The target is an (S)-ureidoglycine aminohydrolase cupin domain-containing protein from Chloroflexota.

Target sequence: MSNQDGLIRSIDPHSAVLDSWPITERDILQGTPAASGKVLWQSDNQCLLNGVWSCTPGSFEFDFTWDETIYFINGRVEISDESGHSQIYNGGDYIHITKGTKTVWKVKQKILKVFYIRSDDPVVF

Starting minibinder sequence: SLERFIRRLYRMARETRRLIASGSPRAPMKAQEFHRDLARLERRYEENPEAKEAFEELLRIHREIARELAEARRRRHHHQ

Backbone model:
């Protein structure tokens, strides 16, 4: 209640209790990646939101229906797209994924990230 | 086929709304699956008039689902 309803909101990503955000089984390619997260703020029209996300090792597909800016706090993940681009990201990396990108995530070490989503349509969690 | 894909999207939307109504914790994940599959309809069949008509209606349904999920979340949070 306290820090979620004010004009200034905060989460400590290192100690926040994250809710289970399970990855759809049909999208899992390898292992048992388990994702969790928490929304810090979402706009009234539900099209803008930010928060914290974490994921254990494993591989999965994710088709972005929104623009997402990500800062990786820690962990190691290889992210590839349809063009054949593939890159490994680690803690400290700051990236943007544009709506329409079809990705494969290969989480090598547990990820902790903060994100900001901008969407043309409401985003649900 | 296109017709089969559209029918599946309508089924997914109905299932999602049932989960919301029952207070199921699975509702947000199902709503996400619906929205992603809806985007695939648009991408794969973007020049097909039947697909465009279905996409516009299903997108309106997605907006309704998003409002219903937000309302359900508020009901679970007690305001006294």
């Amino acid at each position: 209640m306290s820090n979620q309803d004010g004009l200034i909101r905060s989460i400590d990503p290192h100690s926040a209790v994250l809710d289970s955000w399970p990855i759809t089984e049909r999208d899992i390619l390898q292992g048992t990646p388990a994702a969790s997260g928490k929304v810090l703020w979402q706009s009234d029209n539900q099209c803008l939101l930010n928060g914290v996300w974490s994921c254990t090792p494993g591989s999965f597909e994710f088709d972005f229906t929104w623009d997402e800016t990500i800062y990786f706090i820690n962990g190691r993940v290889e992210i590839s797209d349809e063009s054949g681009h593939s890159q490994i990201y680690n803690g400290g990396d700051y990236i943007h994924i544009t709506k329409g990108t079809k990705t494969v995530w290969k989480v090598k070490q547990k990820i902790l990230k903060v994100f900001y989503i901008r969407s043309d349509d409401p985003v649900v969690f | 086929s296109l017709e089969r894909f559209i029918r599946r999207l309508y089924r997914m939307a109905r299932e999602t709304r049932r989960l919301i109504a029952s207070g199921s914790p699975r509702a947000p994940m199902k709503a996400q699956e619906f929205h992603r599959d809806l985007a695939r309809l648009e991408r794969r069949y973007e020049e097909n008039p039947e697909a465009k008509e279905a996409f516009e209606e299903l997108l309106r349904i997605h907006r309704e689902i998003a409002r219903e999920l937000a309302e359900a979340r508020r009901r679970r949070h007690h305001h006294q």

All structures and outcomes described here are computed predictions of the binding interface, not measurements.

## Variant 1: Arg43Met + Leu59Ile

In the starting design, the first template, Arg43 of helix 2 forms a salt bridge with target Glu82, hydrogen-bonds to the Gly100 backbone and lies against the like-charged Lys102. Leu59 of helix 3 rests on target Asp121. If both changes are applied, binding is predicted to go down. Met43 lies against target Gly100 and Lys102, and Ile59 still meets Asp121. The lost polar bonds are a plausible, unisolated cause.

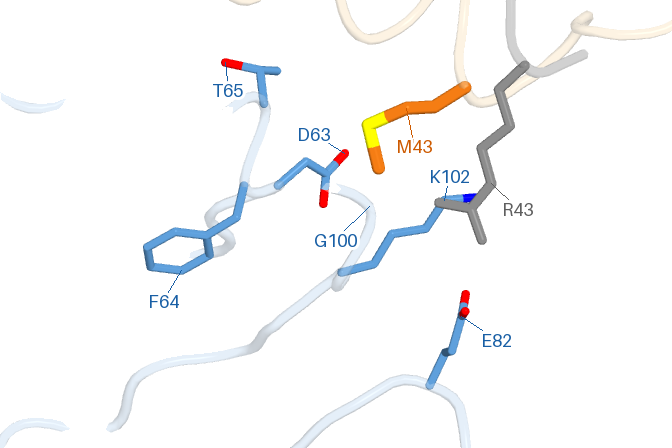
Arg43Met near target Glu82, Gly100 and Lys102, with the old side chain gray, the new one orange and target residues blue. These views use one predicted model apiece and draw its polar contacts as dashes; a bond that most other predictions lack is treated as absent in the text.

## Variant 2: Arg36Met + Arg67Ile

Binder Arg36, in helix 2, pairs with target Asp27 and leans on Phe62, while Arg67, in helix 3, grazes target Gln46. The changes greatly destabilize the modelled complex. Met36 keeps the contact with target Phe62 but cannot form a salt bridge, and Ile67 remains peripheral. Position 36 probably needs charge as well as length.

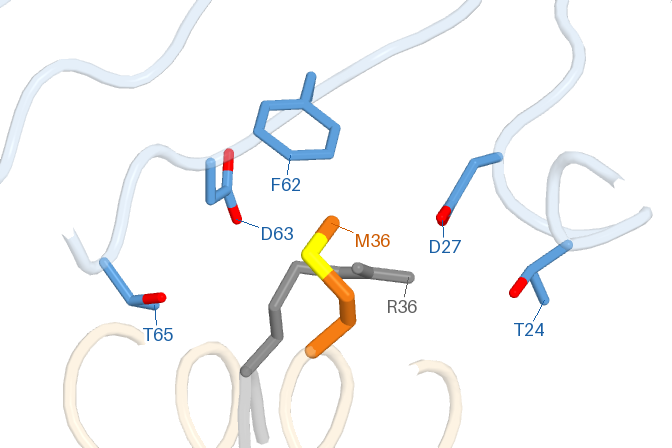
Arg36Met with target Asp27 and Phe62.

## Variant 3: Ala39Gly + Ala66Val

Binder Ala39 brushes target Thr65. Ala66, in helix 3, sits against target Pro122 and hydrogen-bonds through its backbone to Gln46. Predicted binding falls sharply, and no reliable arrangement of the complex emerges. Glycine may loosen helix 2, or the branched valine may crowd the target.

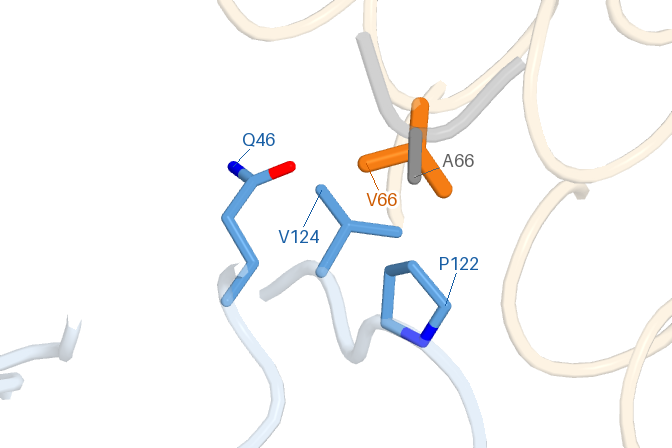
Ala66Val with target Gln46, Pro122 and Val124.

## Variant 4: Glu33Ala + Arg36Gly

Binder Glu33 lies against target Thr24 and hydrogen-bonds to it, one helical turn from Arg36 and its contacts with target Asp27 and Phe62. With both replaced, binding is expected to go down steeply. Neither small residue holds a steady contact. This again suggests that Arg36 matters, although losing Glu33 or introducing a flexible glycine could contribute.

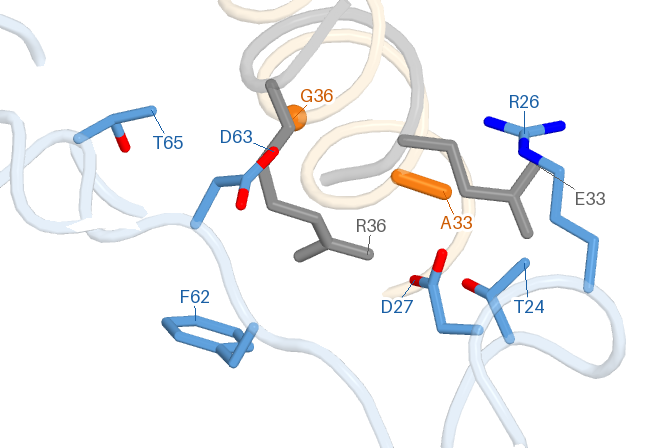
Arg36Gly and Glu33Ala with target Thr24, Asp27 and Phe62.

## Variant 5: Ala66Asn

This change acts alone on the binder alanine that contacts target Pro122 and Gln46. It strongly destabilizes the predicted complex. Asn66 hydrogen-bonds to the target's Pro122 backbone and touches Val124, but the bond to Gln46 disappears, and binder Ala31 and Gln32 no longer pack against Val124. Together with the valine variant, this suggests that position 66 has little room for a larger side chain.

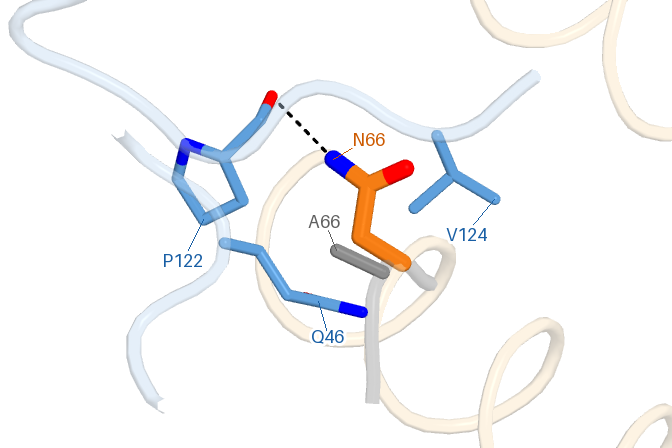
Ala66Asn with target Gln46, Pro122 and Val124.

## Variant 6: His35Thr + Arg40Thr

In helix 2, His35 lightly touches target Thr65, Asp121 and Pro122. Arg40 forms a salt bridge with target Asp63, close to the like-charged Arg26. What happens to predicted binding is that it drops substantially. The binder's Thr35 meets target Thr65, while Thr40 has no stable partner. Short, branched threonines may both lack reach and weaken the helix.

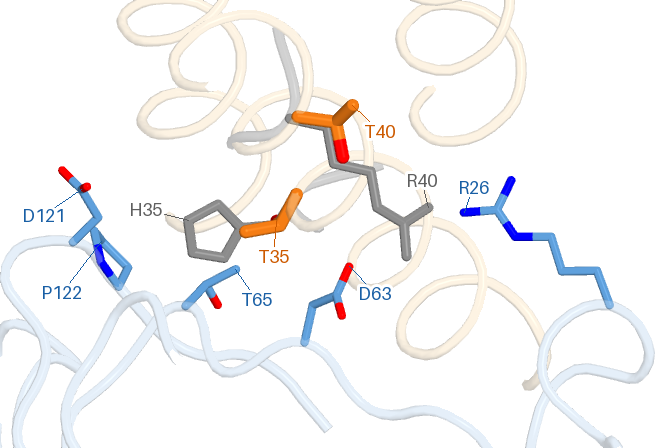
His35Thr and Arg40Thr with target Asp63, Thr65 and Asp121.

## Variant 7: Glu33Lys + Arg73Gln

Binder Glu33 hydrogen-bonds to target Thr24, and Arg73, in helix 3, to the backbone of target Phe125. If both changes are made, computed binding goes far down, and the binder cannot be placed with confidence. Lys33 might be repelled by target Arg26, and Gln73 might be too short, but there is no dependable structure to test either idea.

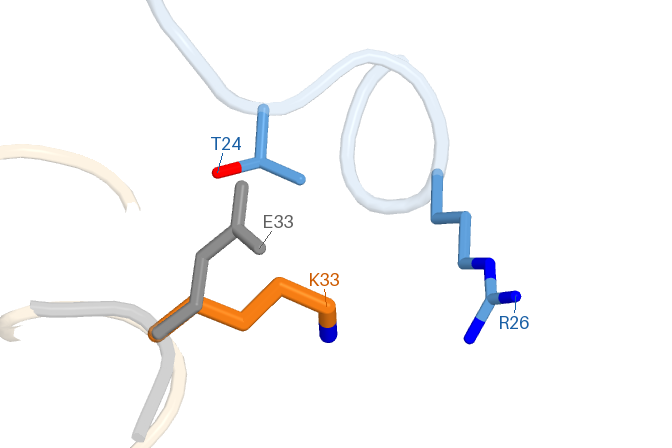
Glu33Lys with target Thr24 and Arg26.

## Variant 8: His62Tyr

Binder His62, in helix 3, hydrogen-bonds to the backbone of target Pro122. The change stabilizes the modelled complex, and this variant becomes the template. Tyr62 keeps the bond and also packs against the proline, a common pairing for aromatic rings that probably explains the gain. Target Asp121 acquires a hydrogen bond from binder His35 and a salt bridge from Arg63. Binder Leu59 draws away from it, and Ala31 and Gln32 stop packing against target Val124.

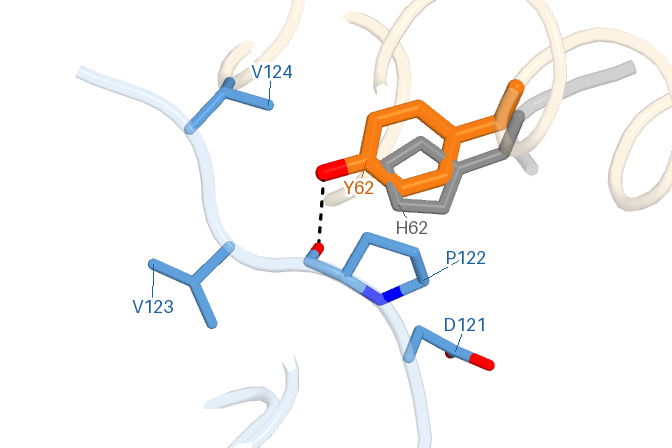
His62Tyr with target Asp121, Pro122, Val123 and Val124.

## Variant 9: Pro28Asn + Ala39Met

In helix 2, Pro28 rests on target Phe125 and Ala39 just reaches target Thr65. Predicted binding stays put, so the Tyr62 template is kept. Asn28 adds a hydrogen bond to the target's Phe125 backbone and Met39 settles against Thr65, while binder Arg36 loses a hydrogen bond it makes to target Thr24 in this template. The added contacts bring no evident net benefit.

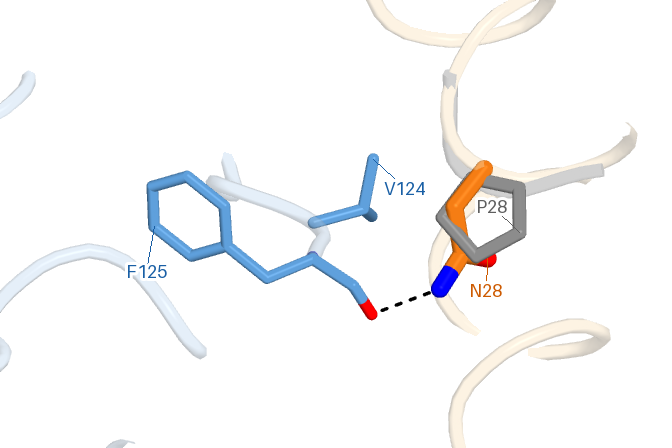
Pro28Asn with target Val124 and Phe125.

## Variant 10: Leu59Val

Binder Leu59 now only skims target Asp121. If it is shortened to valine, binding is expected to stay flat. Val59 makes the same marginal contact, and a hydrophobic side chain probably gains little beside a carboxylate whatever its size.

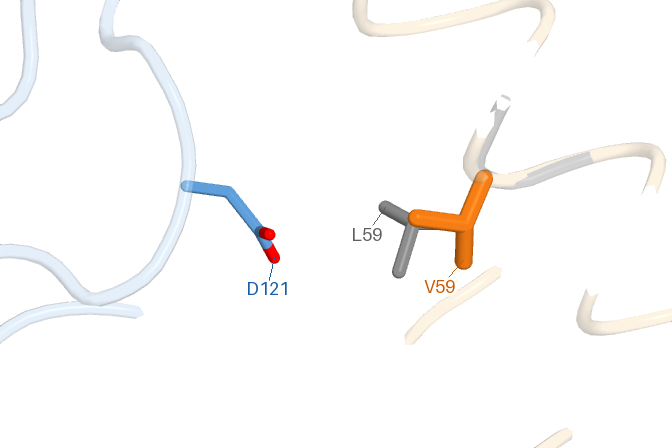
Leu59Val with target Asp121.

## Variant 11: Gln32Asn + Ala70Ile

Gln32, in helix 2, hydrogen-bonds to the backbone of target Val124, and Ala70, in helix 3, grazes target Gln46. The pair destabilizes the predicted complex. Asn32 preserves its bond, whereas Ile70 presses against target Gln46 and Val124, and binder Ala66 loses its backbone bond to Gln46. Crowding one turn from Ala66 is a likely cause, though the asparagine may share responsibility.

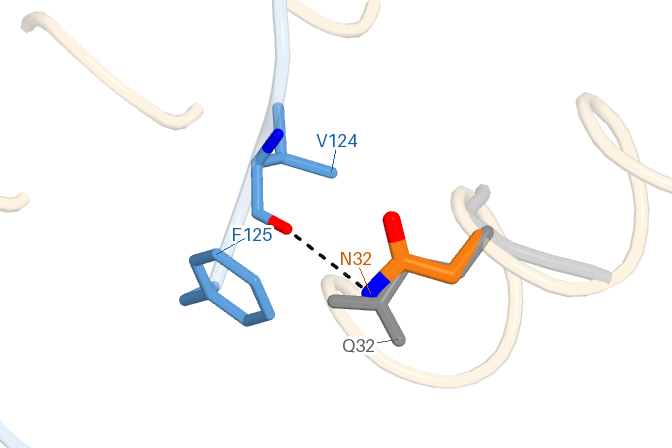
Gln32Asn with target Val124 and Phe125.

## Variant 12: Gln32Met + Leu59Tyr

These changes replace the binder glutamine bonded to the target's Val124 backbone and the leucine at the edge of target Asp121. Computed binding holds roughly level. Met32 trades the hydrogen bond for packing against target Trp66, Val123 and Val124. Tyr59 lies on target Asp121, which loses its salt bridge with binder Arg63. The gains and losses may cancel.

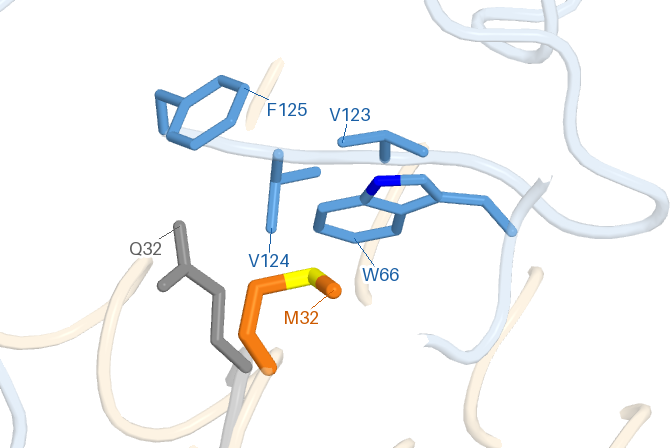
Gln32Met with target Trp66, Val123 and Val124.

## Variant 13: Gln32Met

Here the binder's Gln32, with its bond to the target's Val124 backbone, is replaced alone. Binding is predicted to stay flat. Met32 again occupies the hydrophobic patch of target Trp66, Val123 and Val124. Nonpolar packing and the hydrogen bond thus appear about equally useful here.

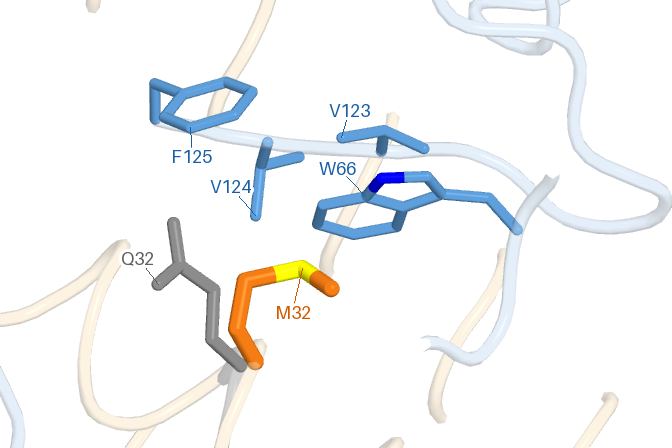
Gln32Met with target Trp66, Val123, Val124 and Phe125.

## Variant 14: Pro28Asp + Leu69Ile

Binder Pro28 contacts target Phe125, and Leu69, in helix 3, contacts target Val124. The changes destabilize the modelled complex. Both new residues keep these partners, but binder Met29 leaves target Pro22. A negative charge may be unwelcome beside the target's terminal phenylalanine, or isoleucine may fit less well than leucine. The contacts do not settle the question.

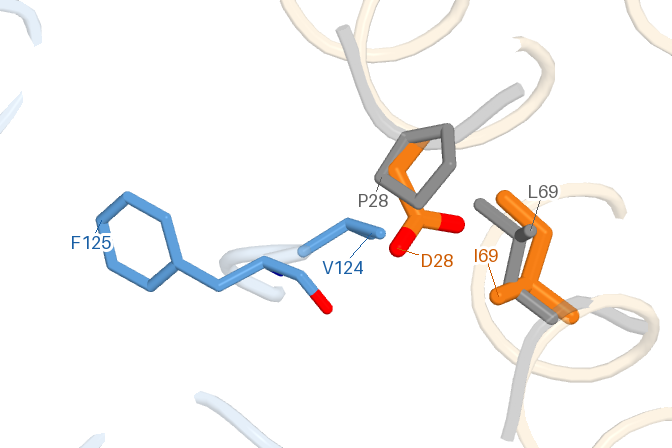
Pro28Asp and Leu69Ile with target Val124 and Phe125.

## Variant 15: Leu59Arg

A positive charge replaces the binder leucine that skims target Asp121. What happens to predicted binding is that it stays about the same. Arg59 does form a salt bridge with the aspartate, but binder Arg63 already provides one, so another may add little.

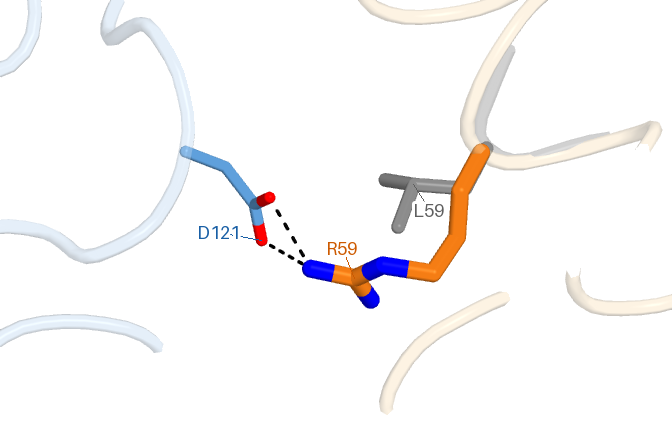
Leu59Arg with target Asp121.

## Variant 16: Arg40His + Leu59Asn

Binder Arg40 pairs with target Asp63 near Arg26, and Leu59 borders target Asp121. If both are changed, binding is expected to stay flat. His40 hydrogen-bonds to target Asp63, Asn59 has no lasting contact, and binder Arg63 loses its salt bridge. Unlike threonine, histidine still reaches the target at position 40, and less repulsion from target Arg26 may offset the lost ion pair.

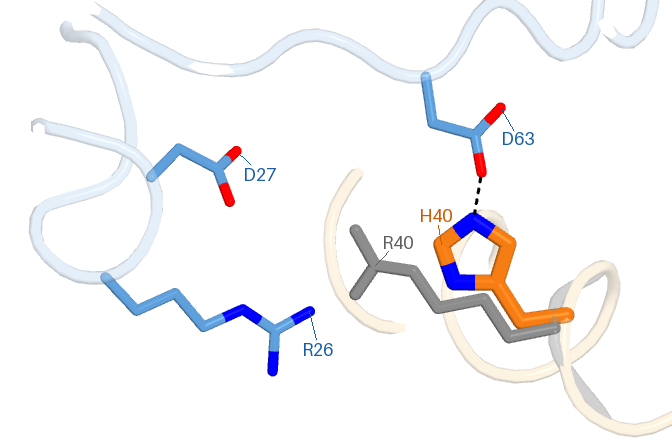
Arg40His with target Arg26, Asp27 and Asp63.

## Variant 17: His35Tyr + Arg73Lys

In the Tyr62 template, His35 packs against and hydrogen-bonds to target Thr65 and Asp121, while Arg73 only brushes target Phe125. The changes stabilize the predicted complex, and both enter the template. Tyr35 covers the same target residues and keeps a hydrogen bond only to Asp121. Lys73 hydrogen-bonds to the target's Phe125 backbone. The larger ring or the restored terminal bond could account for the gain, and neither is tested alone.

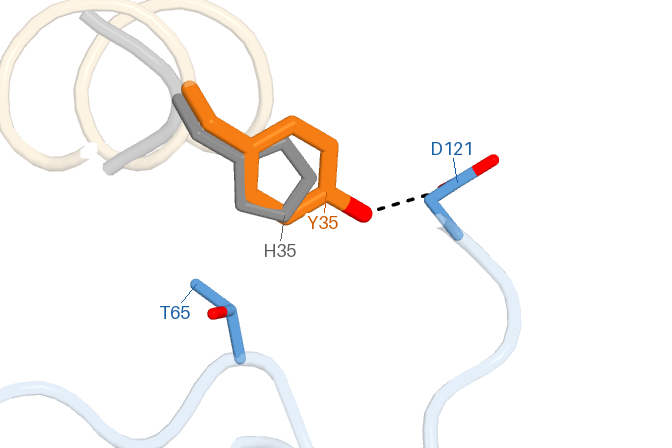
His35Tyr with target Thr65 and Asp121.

## Variant 18: Glu3Arg + Met29Leu

Glu3, in helix 1, has no steady contact with the target, and Met29, in helix 2, rests on target Pro22. Computed binding stays put, and the changes are not retained. Arg3 also stays clear of the target, while Leu29 touches target Pro22 and Thr24. Either hydrophobic side chain seems adequate at position 29.

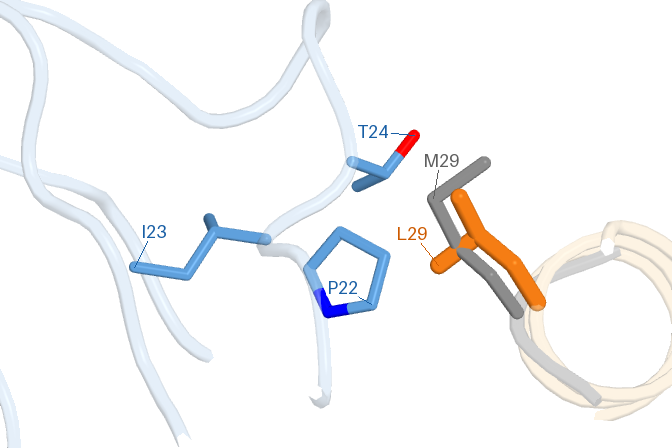
Met29Leu with target Pro22, Ile23 and Thr24.

## What the target asks of a binder

The best design is variant 17, carrying His35Tyr + His62Tyr + Arg73Lys. Its interface is modelled with confidence, and its predicted binding is far better than that of the starting design.

Final sequence: SLERFIRRLYRMARETRRLIASGSPRAPMKAQEFYRDLARLERRYEENPEAKEAFEELLRIYREIARELAEAKRRRHHHQ

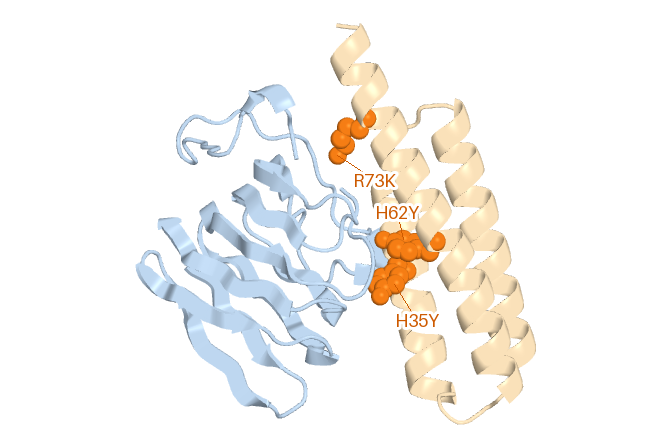
The final complex, with the target pale blue, the binder pale orange and the side chains that differ from the start as orange spheres.

The predictions favor a binder whose second and third helices both grip the target's terminal loop, Asp121 to Phe125. The clearest evidence supports tyrosine at binder position 62 and a small alanine at 66, both against target Pro122. The best design also has Tyr35 and Arg63 at target Asp121, Leu69 at Val124 and Lys73 at the Phe125 backbone.

Along helix 2, the predictions favor complementary polar residues: Glu33 for target Thr24, Arg36 for Asp27, and arginine or histidine at 40 for Asp63. Binder Asp37 pairs with target Arg26 but is untested. The case for Arg43 is weaker, since its salt bridge is absent from the final model. Binder position 59 tolerates varied chemistry, 32 accepts glutamine or methionine, and 29 methionine or leucine.

Enlarging binder Ala66 is the clearest thing to avoid. Paired changes also argue, less directly, against removing Arg36, reversing the charge at 33, adding bulk at 70, and placing glycine or threonine on the binding face of helix 2. A new contact does not by itself improve predicted binding, particularly when it displaces an existing one.